Engineer: The target is a secreted protein, or possibly one domain of it: MQTASALARPAHAQRTVDLEAEMAYWRQAHANGRLGRHGFSDYASLLKMGYDVYLAYPRATEAQLYRVLQESYHHLAPSLAVPWDEARWLVRHAWHHLQQSGRSH

The starting binder is an antibody Fv: VH: QVQLVQSGAEVKKPGASVKVSCKAFGYTFTEYYMHWVRQAPGQGLEWVGWIDPEDGETNYAQKFQGRVTMTRDTSISTAYMELSRLRSDDTAVYYCARLDDEERTLVIWGQGTMVTVSS VL: DIQMTQSPSSVSASVGDRVTIACRASESIKKFLNWYQQRPGKAPQLLIYAASKLQSGVPSRFSGSGSGTDFTLTINSLQPEDFATYYCQQSLDTTFTFGGGTKLEIK

Folding the sequences together gives this model.
Amino acid sequence: MQTASALARPAHAQRTVDLEAEMAYWRQAHANGRLGRHGFSDYASLLKMGYDVYLAYPRATEAQLYRVLQESYHHLAPSLAVPWDEARWLVRHAWHHLQQSGRSH
Amino acid sequence: QVQLVQSGAEVKKPGASVKVSCKAFGYTFTEYYMHWVRQAPGQGLEWVGWIDPEDGETNYAQKFQGRVTMTRDTSISTAYMELSRLRSDDTAVYYCARLDDEERTLVIWGQGTMVTVSS
Amino acid sequence: DIQMTQSPSSVSASVGDRVTIACRASESIKKFLNWYQQRPGKAPQLLIYAASKLQSGVPSRFSGSGSGTDFTLTINSLQPEDFATYYCQQSLDTTFTFGGGTKLEIK
Repeated sequence: MQTASALARPAHAQRTVDLEAEMAYWRQAHANGRLGRHGFSDYASLLKMGYDVYLAYPRATEAQLYRVLQESYHHLAPSLAVPWDEARWLVRHAWHHLQQSGRSH
Repeated sequence: QVQLVQSGAEVKKPGASVKVSCKAFGYTFTEYYMHWVRQAPGQGLEWVGWIDPEDGETNYAQKFQGRVTMTRDTSISTAYMELSRLRSDDTAVYYCARLDDEERTLVIWGQGTMVTVSS
Repeated sequence: DIQMTQSPSSVSASVGDRVTIACRASESIKKFLNWYQQRPGKAPQLLIYAASKLQSGVPSRFSGSGSGTDFTLTINSLQPEDFATYYCQQSLDTTFTFGGGTKLEIK
């Protein structure tokens, strides 16, 4: 399956982002007891939200991204099991992991 | 080298405020939460709260809510903890410590700042 | 808040002894449990994270075990530098809590 990321000019000047690989990483981290008390589906929803925000706003500072994330989170909050402080903590870690993966080459 | 360097010892009277600083070296200051932990003489470690230097978001232990304020100045890579309306039982060493998000650990600690509250 | 209870509060032991320190959480924290060593006048140092994983540079005579609510730090063959205070700390919540500490003294 081929992406059109070169034509869309990837957000944040990151290299090709393999979101399936990122989600597989977090699934393994969850299986290893490294996330929290909630089920992986709860965390996966937050990770997807975080990655969507990160990629959609290429010119935003990280502080601005947290504000966008908070708005997205509060819009969905009645259905979310994970509290905001934990969700923010997870997404911050995911953004940094994505940047680290992109720099290792 | 990654290092946290704190301000010097303080002697205060009850009712005053104290502001402790914690300057970060050797890493990108805004990438890690900063925690504050205190320890009264002869007593255990007590968590005070955290600040995210990226946007200034904070969370405080219930015991300190309303008396503690954590801030930062990203231009000089420095975090601050201010405690107001001091009492004699606030006498303690106050530590800053950097959170490692991946493992949820406090590996890098400042040297501690002794705050003495006495009449 | 999740309460952390350590026992014993102090223990006397000799160089070469095996010492076991217990930590109990008020609710399950799975494996989100860290152990710190604090020597007099020094900041705490991380020993064990995720209940059982040894921090880099920590001697293998230290080990951690447990899951859920009951956790143990074990020190095999005590050395003179191991006489210190040990703290457990839960990291399940973003708001951390520490145990009351266990002071290990030379006999």

Where do they meet?

Analyst: The heavy chain, HC, mainly covers a helical surface including target D85, R88, W89 and R92. The light chain, LC, holds the target loop from G33 to R37 and also reaches W89. I prefix binder residues with HC or LC and leave target residues bare, numbering each chain sequentially. Every structure and binding outcome here is a computed prediction, not a measurement.

Engineer: HC E102 forms a salt bridge with R34 and rests against H93, while LC L92 touches G36 and R37. Is HC E102→L with LC L92→R stronger, weaker or unchanged?

Analyst: Predicted to be far weaker. No reliable pose emerges, but removing an acid near R34 and adding a positive charge near R37 probably suits this basic loop poorly.

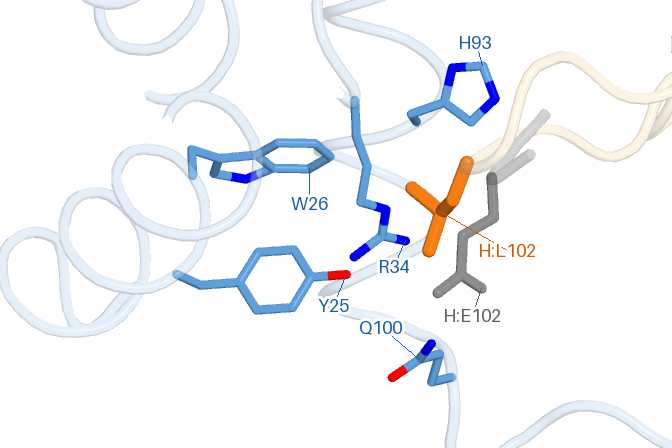
HC E102→L near target R34 and H93, with the old side chain gray, the new one orange and target residues blue. These views use one predicted model apiece and draw its polar contacts as dashes; the text counts only contacts that most of the models share.

Engineer: HC D52 pairs with R88 and R92, and HC D101 hydrogen-bonds to W89. Is binding preserved with HC D52→R and HC D101→S?

Analyst: No, predicted binding is greatly reduced. The complex is uncertain, though an arginine facing two target arginines would plausibly turn attraction into repulsion.

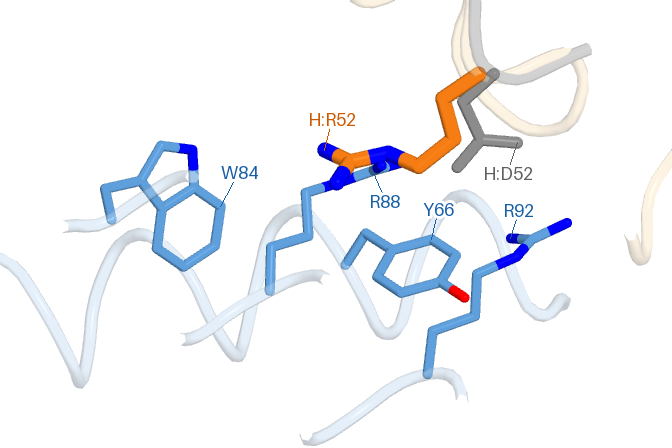
HC D52→R overlaid on the earlier pose, near target R88 and R92.

Engineer: HC E54 touches E62, A63 and Y66 and hydrogen-bonds to the A63 backbone. HC D101 has its bond to W89. What is the effect of HC E54→L with HC D101→L?

Analyst: Positive, by prediction, and this becomes the running best. HC L54 lies against A63 and Y66, and HC L101 against W89, R92 and H93. HC Y33 and HC W50 also gain contact with W89, and HC E57 gains a salt bridge to R88. Less repulsion from E62 and more nonpolar cover for W89 may outweigh the lost hydrogen bonds, but neither change can take sole credit.

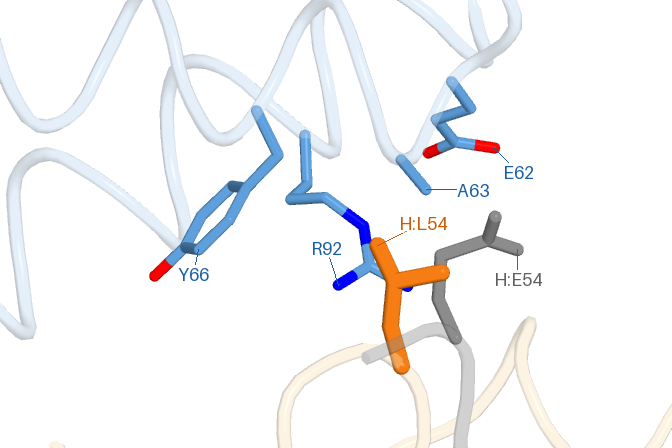
HC E54→L beside target E62, A63 and Y66.

Engineer: HC L101 now shares W89 with HC R104, which also hydrogen-bonds to the L35 backbone. What happens with HC L101→E and HC R104→F?

Analyst: Predicted binding deteriorates sharply, leaving no dependable pose. Glutamate likely resists burial against W89, and a phenylalanine side chain cannot donate a hydrogen bond.

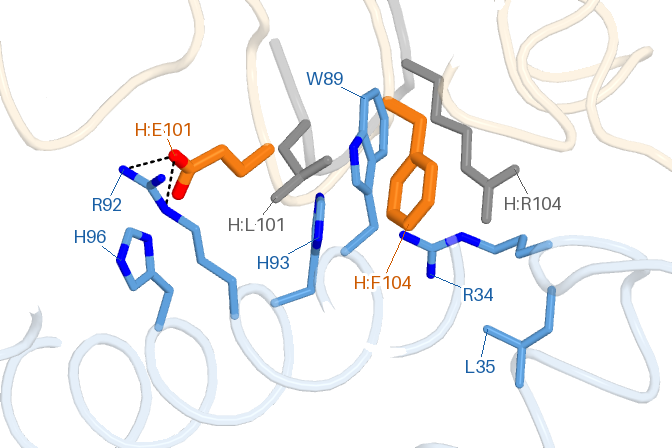
HC L101→E and HC R104→F near target L35, W89 and H93.

Engineer: HC L54 touches A63 and Y66, while HC T105 has no consistent target contact. Would one anticipate weaker binding from HC L54→E with HC T105→V?

Analyst: Yes, weaker binding than the running best is expected. HC E54 touches only A63, and HC V105 finds no steady partner either. Losing Y66 and returning an acid near E62 is the likelier cause, though HC V105 could act indirectly.

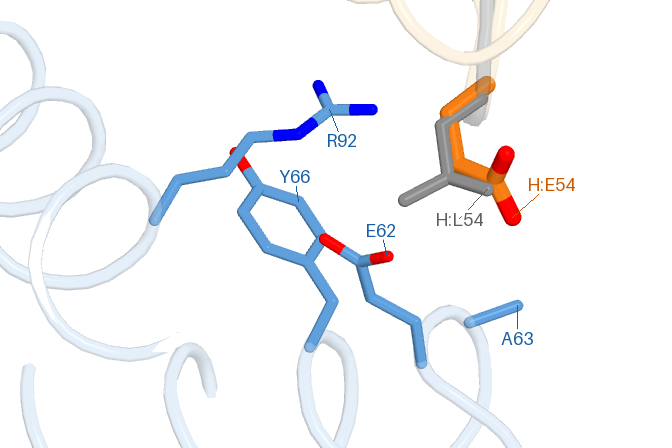
HC L54→E beside target E62, A63 and Y66.

Engineer: HC Y33 hydrogen-bonds to R88 and leans on W89. LC T94 sits against D85, E86 and W89. Does HC Y33→E with LC T94→W hurt binding?

Analyst: Yes, severely in the prediction, with no trustworthy arrangement to inspect. One change removes an aromatic neighbor of W89, and the other may crowd the helix.

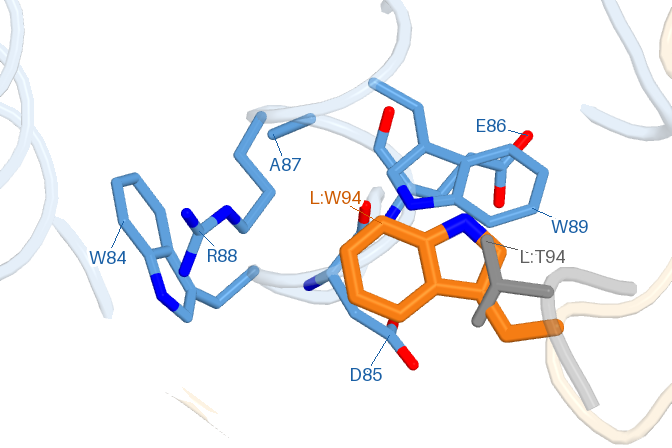
LC T94→W overlaid on the earlier pose, near target D85, E86 and W89.

Engineer: In the running best, HC E102 touches just H93, and LC F32 lies along G33 through G36. Is HC E102→F with LC F32→Y stronger, weaker or unchanged?

Analyst: Far weaker, as modeled, and the binder's placement is unresolved. A ring may fit poorly beside H93, but the contacts don't settle the cause.

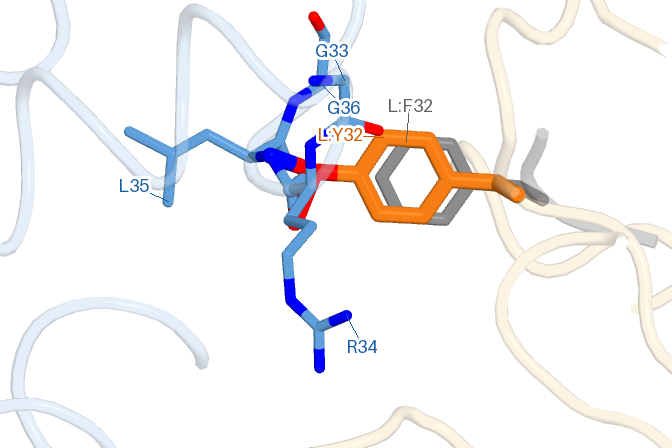
LC F32→Y alongside target G33, R34, L35 and G36.

Engineer: Take LC F32→Y on that same loop with HC L101→Y, replacing the leucine against W89, R92 and H93. Is binding preserved?

Analyst: No, predicted binding is reduced. LC Y32 adds hydrogen bonds to the backbone of R34, L35 and G36, LC K30 bonds to the R37 backbone, and HC R104 pairs with E86. HC Y101 keeps W89 and H93 but loses R92, and HC W50 loses W89. Poorer packing on the helix may outweigh the new polar bonds, which must compete with water.

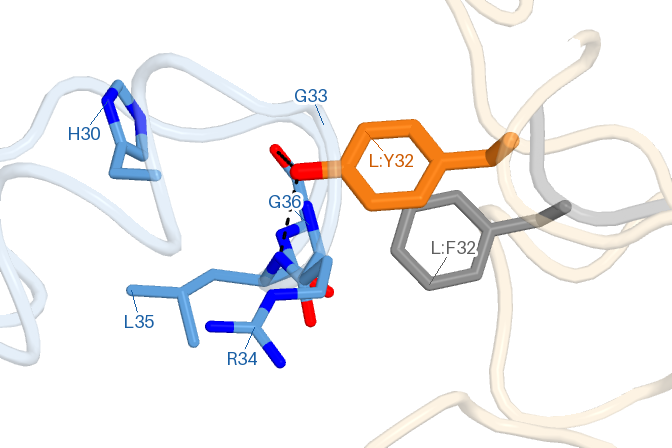
LC F32→Y with target H30 and G33 through G36.

Engineer: HC N59 hydrogen-bonds to D85, and LC L92 rests on G36 and R37. What is the effect of HC N59→R with LC L92→D?

Analyst: Negative, and predicted to be strongly so. Both new charges look complementary, yet no convincing complex forms. Size and packing may matter more than charge at these positions.

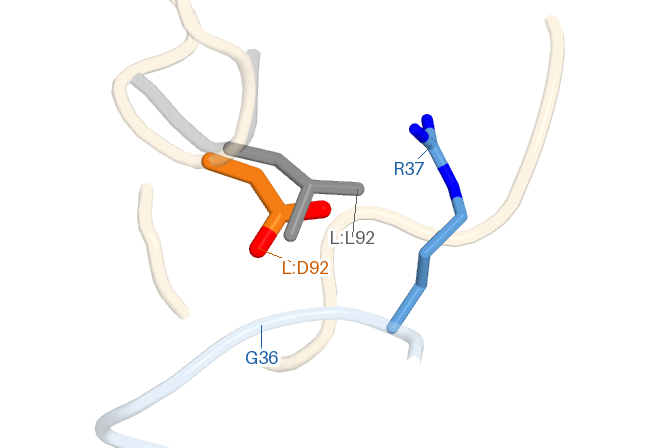
LC L92→D overlaid on the earlier pose, near target G36 and R37.

Engineer: HC E57 pairs with R88 and hydrogen-bonds to Y66 and W84, while LC D93 pairs with R37. What happens with HC E57→K and LC D93→F?

Analyst: Binding is expected to deteriorate greatly, and the pose is unreliable. Each change removes an acidic partner of a target arginine, and lysine may also repel R88.

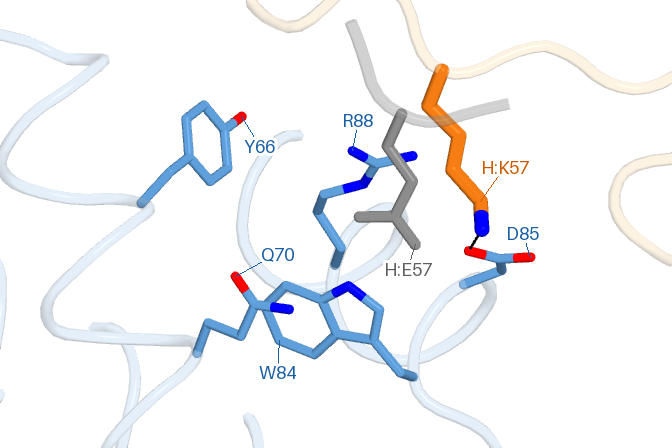
HC E57→K near target Y66, W84 and R88.

Engineer: LC K30 touches G36 and bonds to its backbone, next to LC L92 on G36 and R37. Would one anticipate weaker binding from LC K30→Q with LC L92→D?

Analyst: Yes, much weaker binding is predicted, with no clear docking. Both variants carrying LC D92 fare badly, which suggests the leucine's packing matters, although neither isolates it.

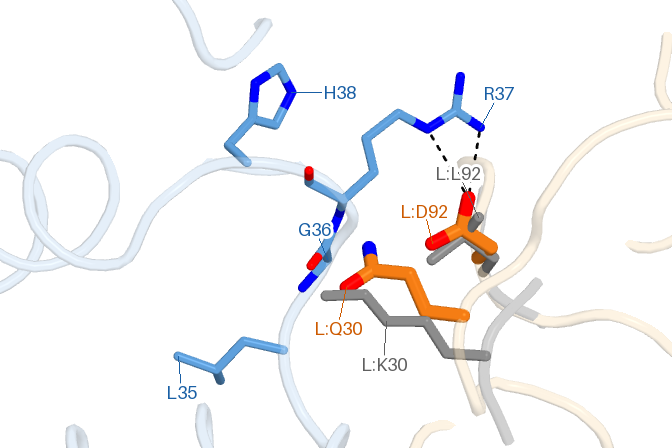
LC K30→Q and LC L92→D beside target G36 and R37.

Engineer: HC L101 covers W89, R92 and H93, and LC T94 meets D85, E86 and W89. Does HC L101→T with LC T94→R hurt binding?

Analyst: Yes, the predicted loss is large, and the new contacts are uncertain. Threonine offers less nonpolar surface than leucine, and arginine may be too bulky despite the nearby acids.

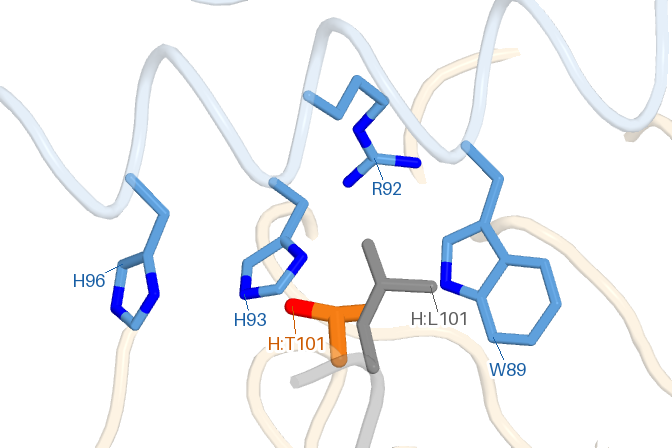
HC L101→T near target W89, R92 and H93.

Engineer: HC Y32 only grazes R92, whereas HC D52 bridges R88 and R92. Is HC Y32→N with HC D52→L stronger, weaker or unchanged?

Analyst: Computed to be far weaker, without a settled pose. Leucine adds no repulsive charge, so simply losing the salt bridges may be costly. The HC Y32 change could also disturb its loop.

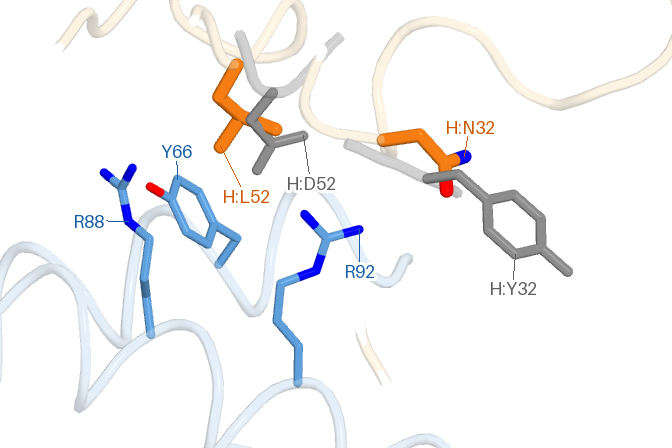
HC D52→L and HC Y32→N near target Y66, R88 and R92.

Engineer: HC R104 bonds to the L35 backbone and touches W89, and LC K30 bonds to the G36 backbone. Is binding preserved with HC R104→V and LC K30→Q?

Analyst: No, modeled binding falls steeply, and no credible pose remains. These long, basic side chains may anchor the target loop in a way shorter ones cannot.

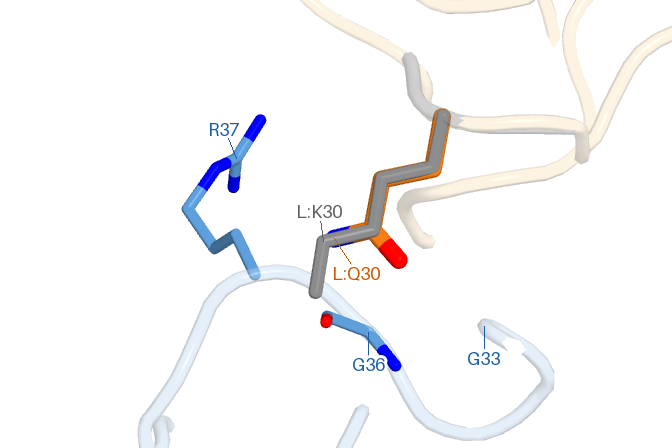
LC K30→Q overlaid on the earlier pose, near target G33, G36 and R37.

Engineer: HC E31 just brushes R92 and H96, and HC L54 sits against A63 and Y66. What is the effect of HC E31→K with HC L54→V?

Analyst: Positive in the prediction, making this the running best. HC K31 hydrogen-bonds through its backbone to R92, and HC V54 touches E62 and Y66, while HC E57 loses its salt bridge to R88. Valine may fit this edge better, but a backbone bond doesn't require lysine, and the contacts don't show which change helps.

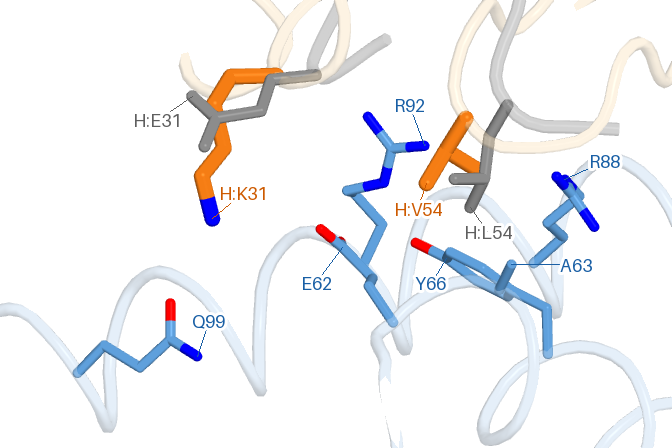
HC L54→V and HC E31→K near target E62, Y66 and R92.

Engineer: Which design is best overall?

Analyst: That last variant: VH: QVQLVQSGAEVKKPGASVKVSCKAFGYTFTKYYMHWVRQAPGQGLEWVGWIDPVDGETNYAQKFQGRVTMTRDTSISTAYMELSRLRSDDTAVYYCARLDLEERTLVIWGQGTMVTVSS VL: DIQMTQSPSSVSASVGDRVTIACRASESIKKFLNWYQQRPGKAPQLLIYAASKLQSGVPSRFSGSGSGTDFTLTINSLQPEDFATYYCQQSLDTTFTFGGGTKLEIK

It differs from the start by HC E31→K, HC E54→V and HC D101→L. It is predicted to bind far better, with moderate confidence in the modeled interface.

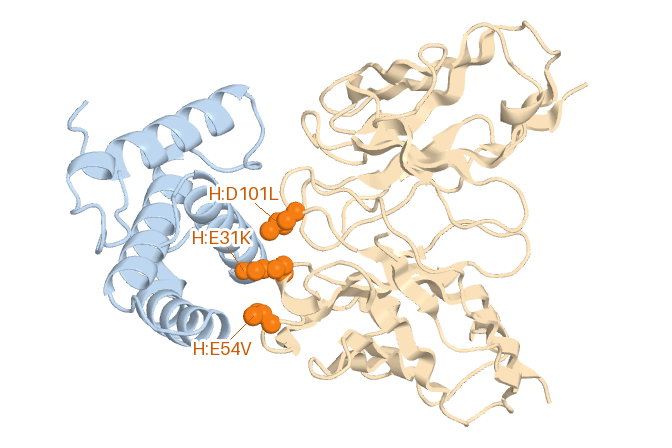
The final complex, with the target pale blue, the binder pale orange and side chains that differ from the start as orange spheres.

Engineer: What does this target want from a binder?

Analyst: The predictions favor nonpolar packing around W89, from HC Y33, HC W50, HC L99, HC L101 and LC F96, plus a modest hydrophobic side chain at HC 54 against Y66. They favor keeping acids opposite the arginines: HC D52 for R88 and R92, HC D55 and HC E57 near R88, and LC D93 for R37. On the target loop, they favor long hydrogen-bond donors at HC 104 and LC 30, with packing from LC F32 and LC L92.

They argue against acids at HC 54, HC 101 or LC 92, bulky residues at LC 94, and hydrophobic replacements for HC E102. Because every variant pairs two changes, these preferences are inferences. Extra hydrogen bonds or seemingly matched charges do not by themselves ensure better predicted binding.